Designing a nanobody against a TPM domain-containing protein

The target is a TPM domain-containing protein from Pseudomonadota, possibly a single domain of it.

Target sequence: MEMRRFVKHLLTPGWWVRRAFRWPDRQAIRNAVATSELSHRGEIRFAAEGPLPLSNLLSGQTTRARATQLFDMLGVGNTREASGVLIYVQLVDRRVEILADHGIADRIAPTEWERICREMEVAFAQGDWRRGALEAIERTTQLLTVHFPGRPGNPNELEDSPRFF

Starting nanobody: QVQLQESGGGLVQAGGSLRLSCAASGRTDGIVVMGWFRQAPGTEREFVAAIILRNLITYYADSVKGRFTISIDKAKNTVYLQMNSLKPEDTAVYYCAAVTMDEDGELHEYWGQGTQVTVSS

Predicted structure:
């Protein structure tokens, strides 16, 4: 547990996520997700969060633990082929977690997801939130297109709109 | 740049009380938060309580809320943890922590050496 992390979350205002991702940015992210799903069988959800809720922060919840919780809360597992993927951005920690359901995760080495996360985090360290989000979706799309190429009539089973907390 | 010295730990029977102290020395004018963490054997260090120096707002872990009280004497740069109604589950090494903010807005954390609290049944 790091005291600096605790203080960063306490000192960051809850409205900051709306400043980092304004309405046009949110629409760009939605459109990128929708376009991505035309080329592969995966189902992408994007979520970004400012400060953790106080109870989660006080319990010392890691970014990955929060991502797992949000995976469940957002219903990312509600696909017929277990084909959901969550891209989660923790803005205060400047961390990215990508969680794939087992229909996808068994086919792609964890290091591929970690590479995408590290590249996003470079952009986030510079405050480039929109660019980092769009690049993460693009690189996730490239990875999914190679391993799970699309086919005619593939349904869109998850909401394309990003969630911001 | 900041040194933290805990005191007040010891052995106490369940239901008893202890008061921990943590004195900060060195370059203390940048401290923005002080608090307490604890670690029992085989577990991760967990949050107990914190106080924001500017406005004196306090935060507590759910497991200690209503039993523990954090306070500060700013003139002495000393934070206290009053622990009442102690339970065997409170047995741990208690660490004082402080966070400073420099002129660039960067946060730096400092830790004490820890003080053992043992609550017997």
């Amino acid at each position: 547990m790091e005291m600096r992390r605790f203080v960063k979350h306490l000192l960051t205002p809850g409205w900051w996520v709306r400043r980092a991702f304004r309405w046009p940015d949110r629409q760009a992210i939605r459109n990128a997700v929708a376009t991505s799903e035309l080329s592969h069988r995966g189902e992408i959800r994007f979520a970004a969060e400012g400060p953790l809720p106080l109870s989660n922060l006080l319990s010392g919840q890691t970014t990955r633990a929060r991502a797992t919780q949000l995976f469940d809360m957002l219903g990312v597992g509600n696909t017929r082929e277990a084909s959901g993927v969550l891209i989660y951005v923790q803005l205060v920690d400047r961390r990215v977690e990508i969680l794939a359901d087992h229909g996808i995760a068994d086919r792609i080495a964890p290091t591929e997801w970690e590479r995408i996360c590290r590249e996003m985090e470079v952009a986030f360290a510079q405050g480039d939130w929109r660019r980092g989000a769009l690049e993460a979706i693009e690189r996730t799309t490239q990875l999914l297109t190679v391993h799970f190429p699309g086919r005619p009539g593939n349904p869109n089973e998850l909401e394309d709109s990003p969630r911001f907390f | 740049q900041v040194q933290l010295q805990e005191s007040g730990g010891g052995l106490v029977q369940a239901g008893g009380s202890l008061r921990l102290s943590c004195a900060a020395s060195g370059r203390t004018d940048g401290i923005v938060v002080m608090g307490w963490f604890r670690q029992a054997p085989g577990t991760e260090r967990e949050f107990v309580a914190a106080i924001i120096l500017r406005n004196l707002i306090t935060y507590y872990a759910d497991s200690v809320k209503g039993r523990f009280t954090i306070s500060i004497d700013k003139a002495k740069n000393t934070v206290y943890l009053q622990m009442n109604s102690l339970k065997p589950e409170d047995t741990a090494v208690y660490y004082c922590a402080a966070v400073t903010m420099d002129e660039d807005g960067e946060l730096h954390e400092y830790w004490g050496q820890g003080t053992q609290v043992t609550v017997s049944s």

The starting design does not settle into any reliable position on the target. All structures here are models, so every effect on binding is a prediction, not a measurement. Residues are numbered sequentially along each chain, not by an antibody scheme. Each mutant is built from, and compared with, the best design so far, and mutations are always in the nanobody.

Mutant 1. What happens with Tyr59Glu in CDR2, together with Val99Ile and Leu107Phe in CDR3? Result: The combination is predicted to be harmful, and the starting design stays. It trades an aromatic ring for a negative charge and enlarges two nonpolar side chains. Neither design has a dependable placement, so contacts cannot explain the difference.

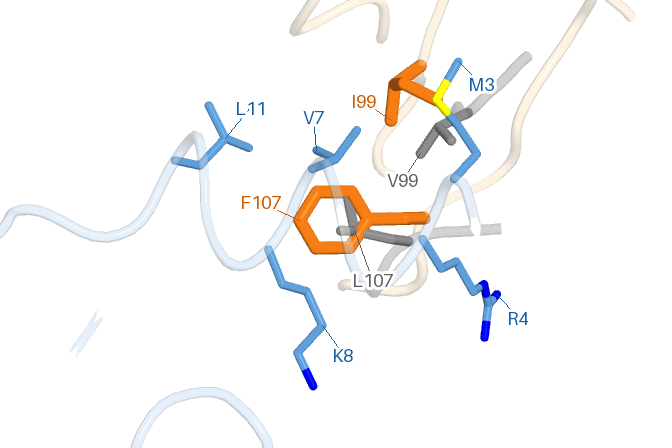
Leu107Phe and Val99Ile near target Met3, Arg4, Val7, Lys8 and Leu11, with old side chains in gray, new ones in orange and target residues in blue. Dashes in these pictures mark polar contacts in a single prediction; the text counts only contacts that most of the models share.

Mutant 2. How do Val33Leu in CDR1 and Ile52Leu in CDR2 affect the design? Result: The pair is predicted to be helpful and gives the best design so far. The nanobody now takes a defined position on a helix at the target's N-terminus. Leu33 lies against target Met3, Phe6 and Val7, and Leu52 against target Leu11. Leucine reaches farther than valine and branches farther out than isoleucine, which may suit this greasy surface, though the two effects cannot be separated.

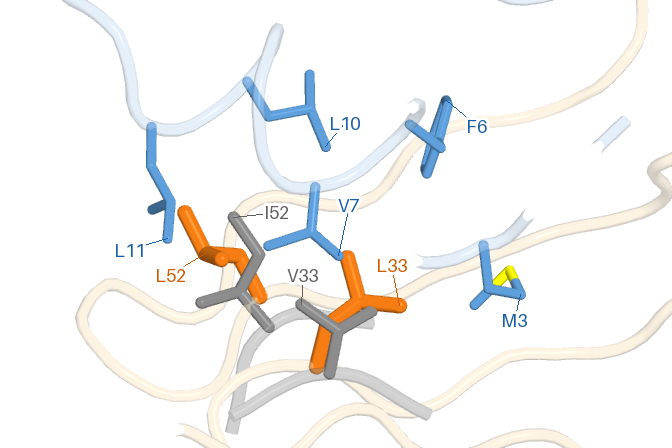
Val33Leu and Ile52Leu with target Met3, Phe6, Val7, Leu10 and Leu11.

Mutant 3. What follows from Gly35Leu in CDR1, with Ile57Thr and Tyr59Phe in CDR2? Result: This set is predicted to be helpful, and all three mutations carry forward. Leu35 reaches target Met3, where glycine had no lasting contact. Phe59 keeps tyrosine's contact with target Leu10 but not Leu54, and position 57 stays off the target.

The whole nanobody also shifts. Its Val32 and Leu107 pick up target Leu11, and Leu33 trades target Phe6 for Leu10, while Phe47 leaves target Met1 and Ala97 leaves target Met3. The gain may come from this new seating as much as from any one side chain.

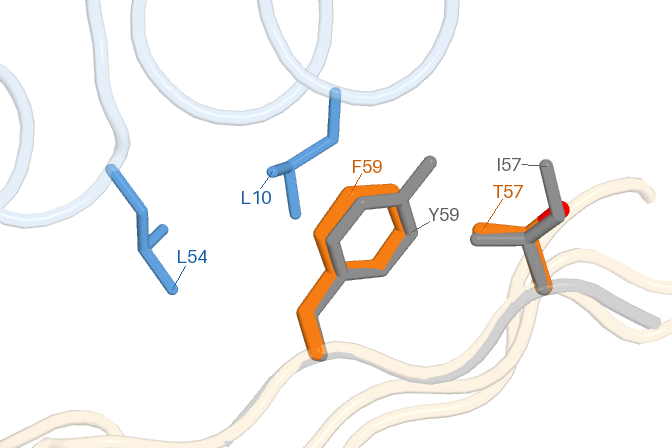
Tyr59Phe and Ile57Thr with target Leu10 and Leu54, the old binder laid onto the new pose.

Mutant 4. What does Glu109Phe in CDR3 do? Result: It is predicted to be very helpful, and this mutant becomes the best design so far. Glutamate touched only target Met3, whereas phenylalanine spreads across target Met3, Arg4 and Val7. The nanobody's Leu52 also regains target Leu11. A flat, uncharged ring probably covers this patch better than a carboxylate, which is costly to shield from water. Even arginine offers a hydrocarbon stem to rest on.

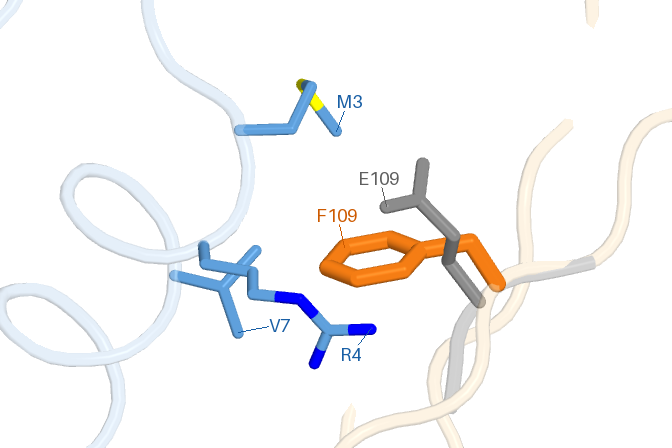
Glu109Phe with target Met3, Arg4 and Val7.

Mutant 5. How does the design respond to Leu52Ala with Phe109Trp? Result: Together they are predicted to be very harmful, and both are dropped. Ala52 only grazes target Leu11. Trp109 keeps target Met3 and Val7 but loses Arg4, which the nanobody's Leu107 now leans on, and framework Phe37 loses target Met3. The larger ring may disturb the local fit, but it is not tested alone.

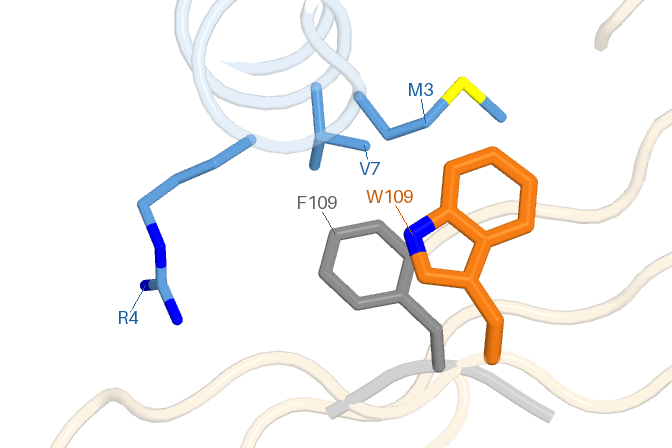
Phe109Trp with target Met3, Arg4 and Val7.

Mutant 6. What comes of Leu107Met and Phe109Ser in CDR3? Result: This mutant is predicted to be very harmful and is set aside. In the best design so far, Leu107 rests on target Val7 and Lys8 and makes a backbone hydrogen bond to target Arg4, near the Phe109 ring. With flexible methionine and small, polar serine, the nanobody has no reliable placement, perhaps because it loses this shared grip.

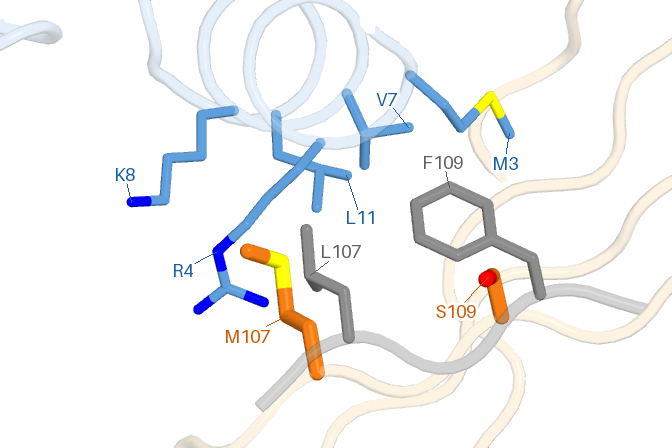
Leu107Met and Phe109Ser with target Met3, Arg4, Val7, Lys8 and Leu11.

Mutant 7. What is the effect of Phe59Val in CDR2? Result: The change is predicted to be harmful, so Phe59 stays. Valine still meets target Leu10 and even adds Leu54, so the contacts alone do not explain the loss. An aromatic ring may cover Leu10 more fully than a short, branched side chain.

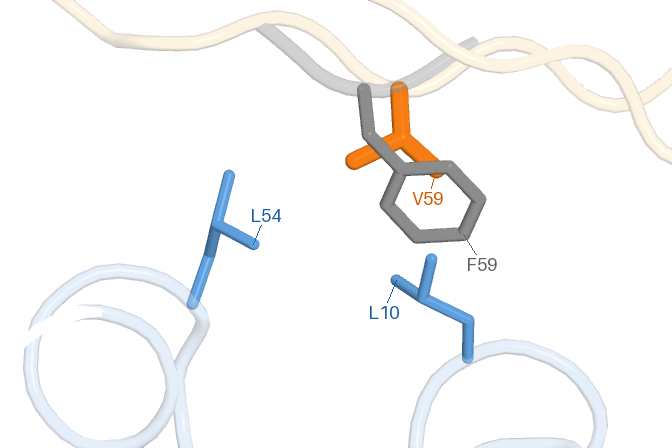
Phe59Val with target Leu10 and Leu54.

Mutant 8. How does Leu107Met fare alongside Phe109Asn? Result: The pair is predicted to be very harmful and is not kept. Again the model cannot place the nanobody with confidence. Asparagine's polar amide seems a poor substitute for a ring over target Met3, Arg4 and Val7, although Met107, present in mutant 6 too, may share responsibility.

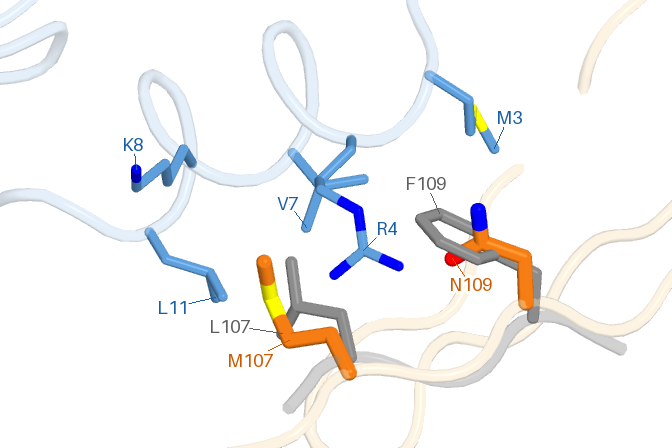
Leu107Met and Phe109Asn with target Met3, Arg4, Val7, Lys8 and Leu11.

Mutant 9. What does Gly30Ser in CDR1 change? Result: It is predicted to be harmless but brings no clear gain, so Gly30 remains. Neither residue holds a contact with the target, which probably explains why a small polar side chain makes so little difference.

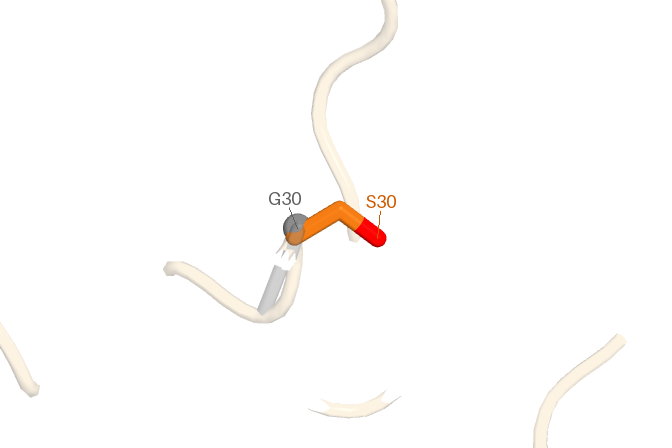
Gly30Ser, with no target residue close enough to be drawn.

Mutant 10. What if Leu33Val, Phe59Tyr and Phe109Glu are made together? Result: Restoring these starting residues is predicted to be harmful, and none is kept. Val33 holds target Val7 but lets go of Leu10, and Glu109 retreats to target Met3 alone. Tyr59 stays on target Leu10 and adds a hydrogen bond to its backbone. The nanobody's Leu35, Leu52 and Val99 gain target Phe6, Leu10 and Met3, respectively, apparently without making up the loss. Given mutant 4, the missing ring at 109 is a likely contributor.

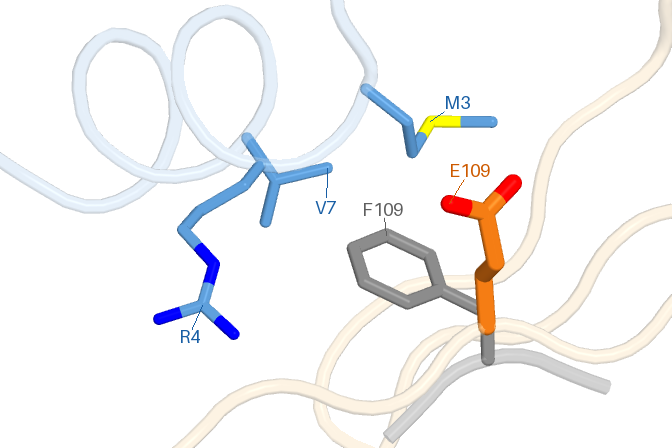
Phe109Glu with target Met3, Arg4 and Val7.

Mutant 11. Where do Phe59Val, Leu107Glu and Phe109Glu lead? Result: The trio is predicted to be very harmful and is discarded. No dependable binding position remains. Glutamates might seem natural partners for target Arg4 and Lys8, but they replace side chains that also cover target Val7, and nonpolar coverage appears to matter more. Val59, unfavorable alone, may add to the damage.

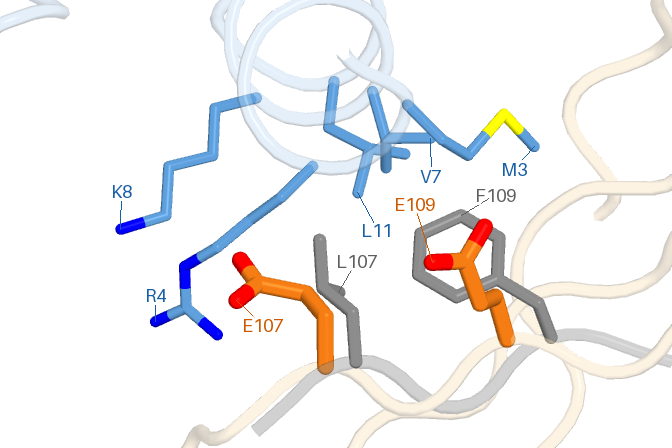
Leu107Glu and Phe109Glu with target Met3, Arg4, Val7, Lys8 and Leu11.

Mutant 12. What about Val32Asp in CDR1, with Phe59Val and Phe109Tyr? Result: This combination is predicted to be very harmful, leaving the best design so far unchanged. Asp32 hardly reaches target Leu11, where valine sat, and the nanobody's Leu52 loses that residue too. Val59 meets target Leu10 and Leu54, while Tyr109 keeps target Met3 and Val7 but misses Arg4. A charge beside the greasy Leu11 is plausibly costly, though all three mutations could contribute.

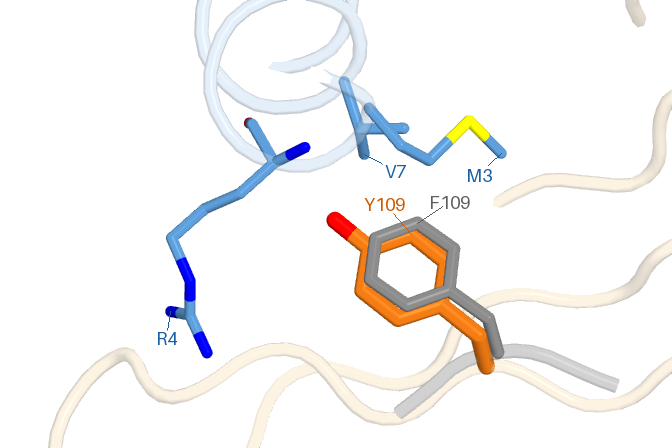
Phe109Tyr with target Met3, Arg4 and Val7.

Mutant 13. How do Thr57Arg in CDR2 and Phe109Glu work together? Result: They are predicted to be very harmful and are not carried forward. Arg57, like threonine, finds no lasting partner on the target. Glu109 gives up target Arg4 and Val7, and Leu52 comes off target Leu11. This reverses the gains of mutant 4, pointing to position 109 as the likely cause.

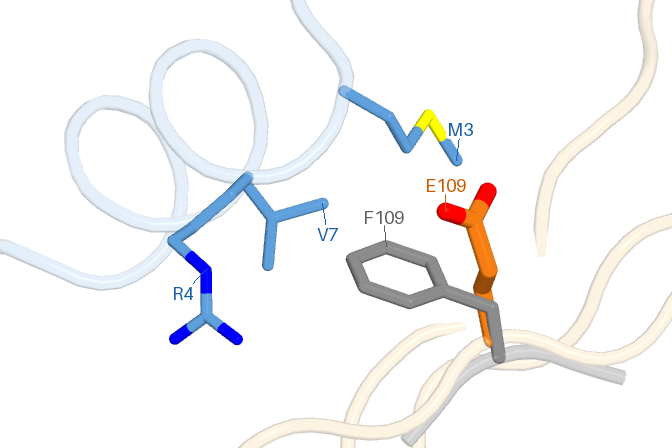
Phe109Glu with target Met3, Arg4 and Val7.

Mutant 14. What does Phe59Tyr do by itself? Result: The swap is predicted to be harmless, with no clear advantage, so Phe59 is retained. Tyrosine keeps target Leu10, hydrogen bonds to its backbone and reaches target Leu54. The bond may merely repay the cost of taking the hydroxyl out of water. Set beside mutant 7, this suggests that the ring is what matters.

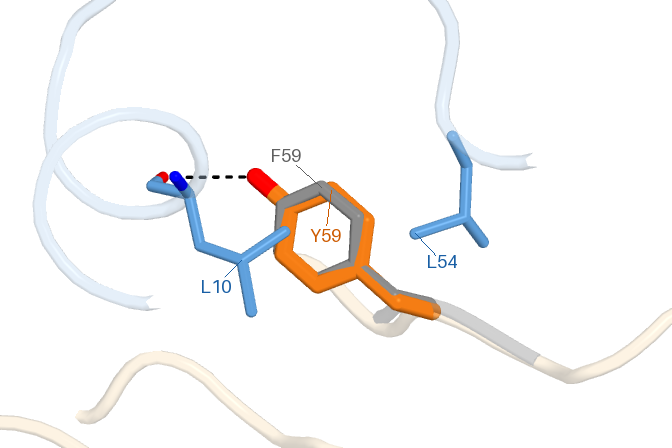
Phe59Tyr with target Leu10 and Leu54.

Mutant 15. What happens when Val99Phe joins Phe109Tyr in CDR3? Result: The two are predicted to be very harmful and are dropped. Phe99 keeps valine's contact with target Val7 and extends to Met3, but Tyr109 has no stable hold on the target. Since tyrosine does reach the helix in mutant 12, the new ring at 99 may be crowding it out.

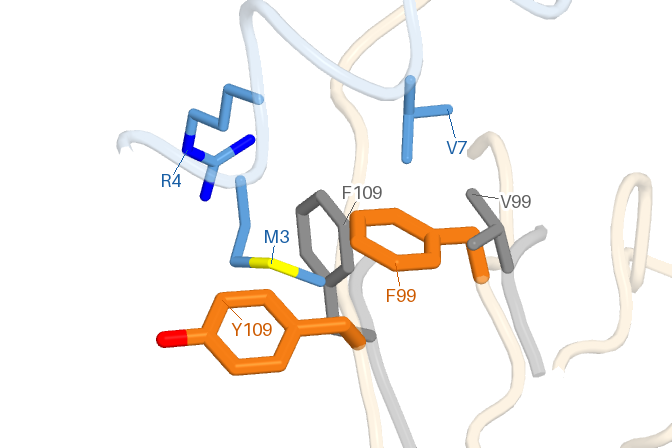
Phe109Tyr and Val99Phe with target Met3, Arg4 and Val7.

Mutant 16. How do Leu35Gly, Leu52Arg and Phe59Tyr play out? Result: This set is predicted to be very harmful and is not adopted. Leu35 by now only brushes target Phe6 and Leu10, and glycine loses even that. Arg52 stays against target Leu11 and hydrogen bonds to its backbone, while Tyr59 rests on target Leu10 and Leu54. These contacts do little to explain so large a drop. Tyr59 is tolerated alone, which leaves Gly35 and Arg52 as the suspects.

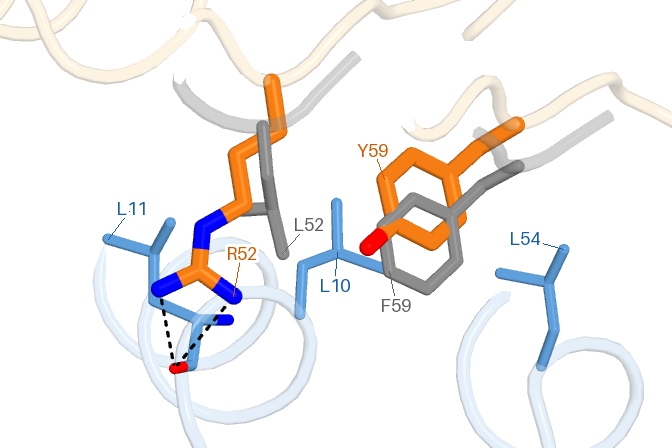
Phe59Tyr and Leu52Arg with target Leu10, Leu11 and Leu54.

Mutant 17. What is the consequence of Leu52Ser in CDR2? Result: It is predicted to be harmless, though no improvement, and Leu52 stays. Serine scarcely meets target Leu11, but the nanobody's Leu33 picks that residue up, perhaps compensating. Framework Trp111 loses target Met3. Position 52 seems not to need bulk, which makes Trp109 the likelier problem in mutant 5.

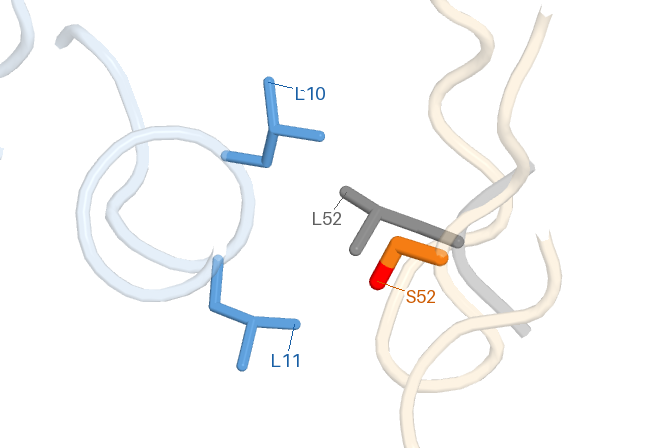
Leu52Ser with target Leu10 and Leu11.

Mutant 18. What results from Leu35Gly with Phe59Tyr? Result: The pair is predicted to be very harmful and is set aside. Tyr59 makes the same contacts as in mutant 14, where it cost nothing, so the loss points to Gly35. Along with Leu35's light touch on target Phe6 and Leu10, Leu33 loses target Val7 and Leu52 loses target Leu11. Leu35 probably supports the binding surface from beneath, and glycine may leave a gap or loosen the backbone.

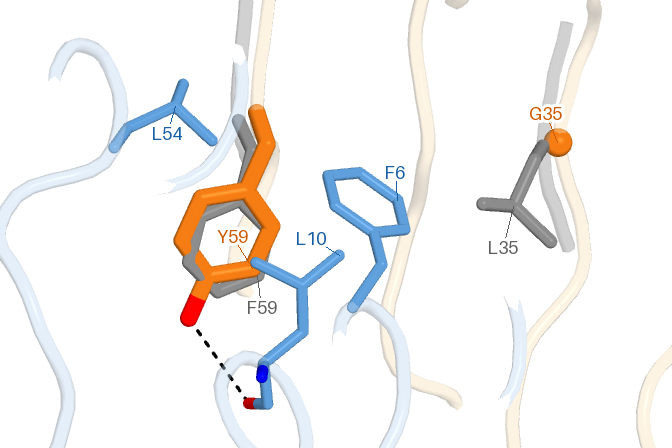
Phe59Tyr and Leu35Gly with target Phe6, Leu10 and Leu54.

The best design overall is mutant 4, carrying Val33Leu, Gly35Leu, Ile52Leu, Ile57Thr, Tyr59Phe and Glu109Phe. It is predicted to bind far better than the start, with a confidently modeled interface.

Final nanobody: QVQLQESGGGLVQAGGSLRLSCAASGRTDGIVLMLWFRQAPGTEREFVAAILLRNLTTFYADSVKGRFTISIDKAKNTVYLQMNSLKPEDTAVYYCAAVTMDEDGELHFYWGQGTQVTVSS

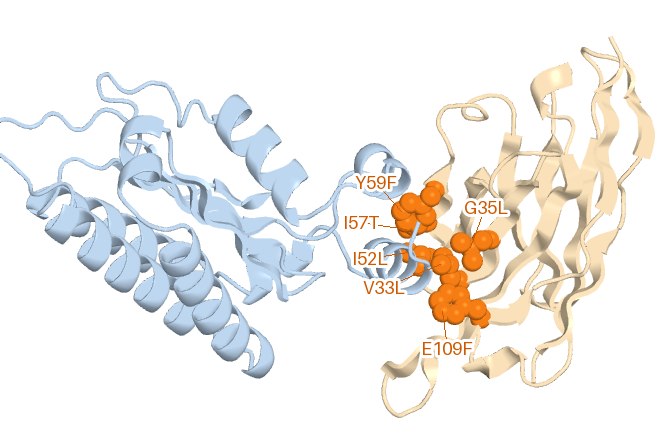
The final complex, with the target in pale blue, the binder in pale orange and side chains that differ from the start as orange spheres.

For this target, the predictions favor a nonpolar surface laid along the N-terminal helix. The clearest preference is phenylalanine at nanobody position 109, covering target Met3, Arg4 and Val7. Nearby, Leu107 meets target Val7 and Lys8 and bonds to Arg4 through the backbone, and Val99 touches target Val7. Farther along, Leu33 covers target Val7 and Leu10, Val32 and Leu52 meet target Leu11, and position 59 prefers phenylalanine or tyrosine over target Leu10. Leu35 appears important despite its slight direct contact. The framework completes the interface, with Phe37 on target Met1 and Met3, Phe47 on target Phe6 and Leu58, and Trp111 on target Met3.

Serine is tolerated at 30 or 52, and added hydrogen bonds bring no evident gain. The predictions argue against glutamate at 109, valine at 59 and glycine at 35. Other polar residues or larger rings at 109, phenylalanine at 99, methionine at 107 and acidic residues at 32 or 107 also warrant caution, although they appear only in combination with other mutations.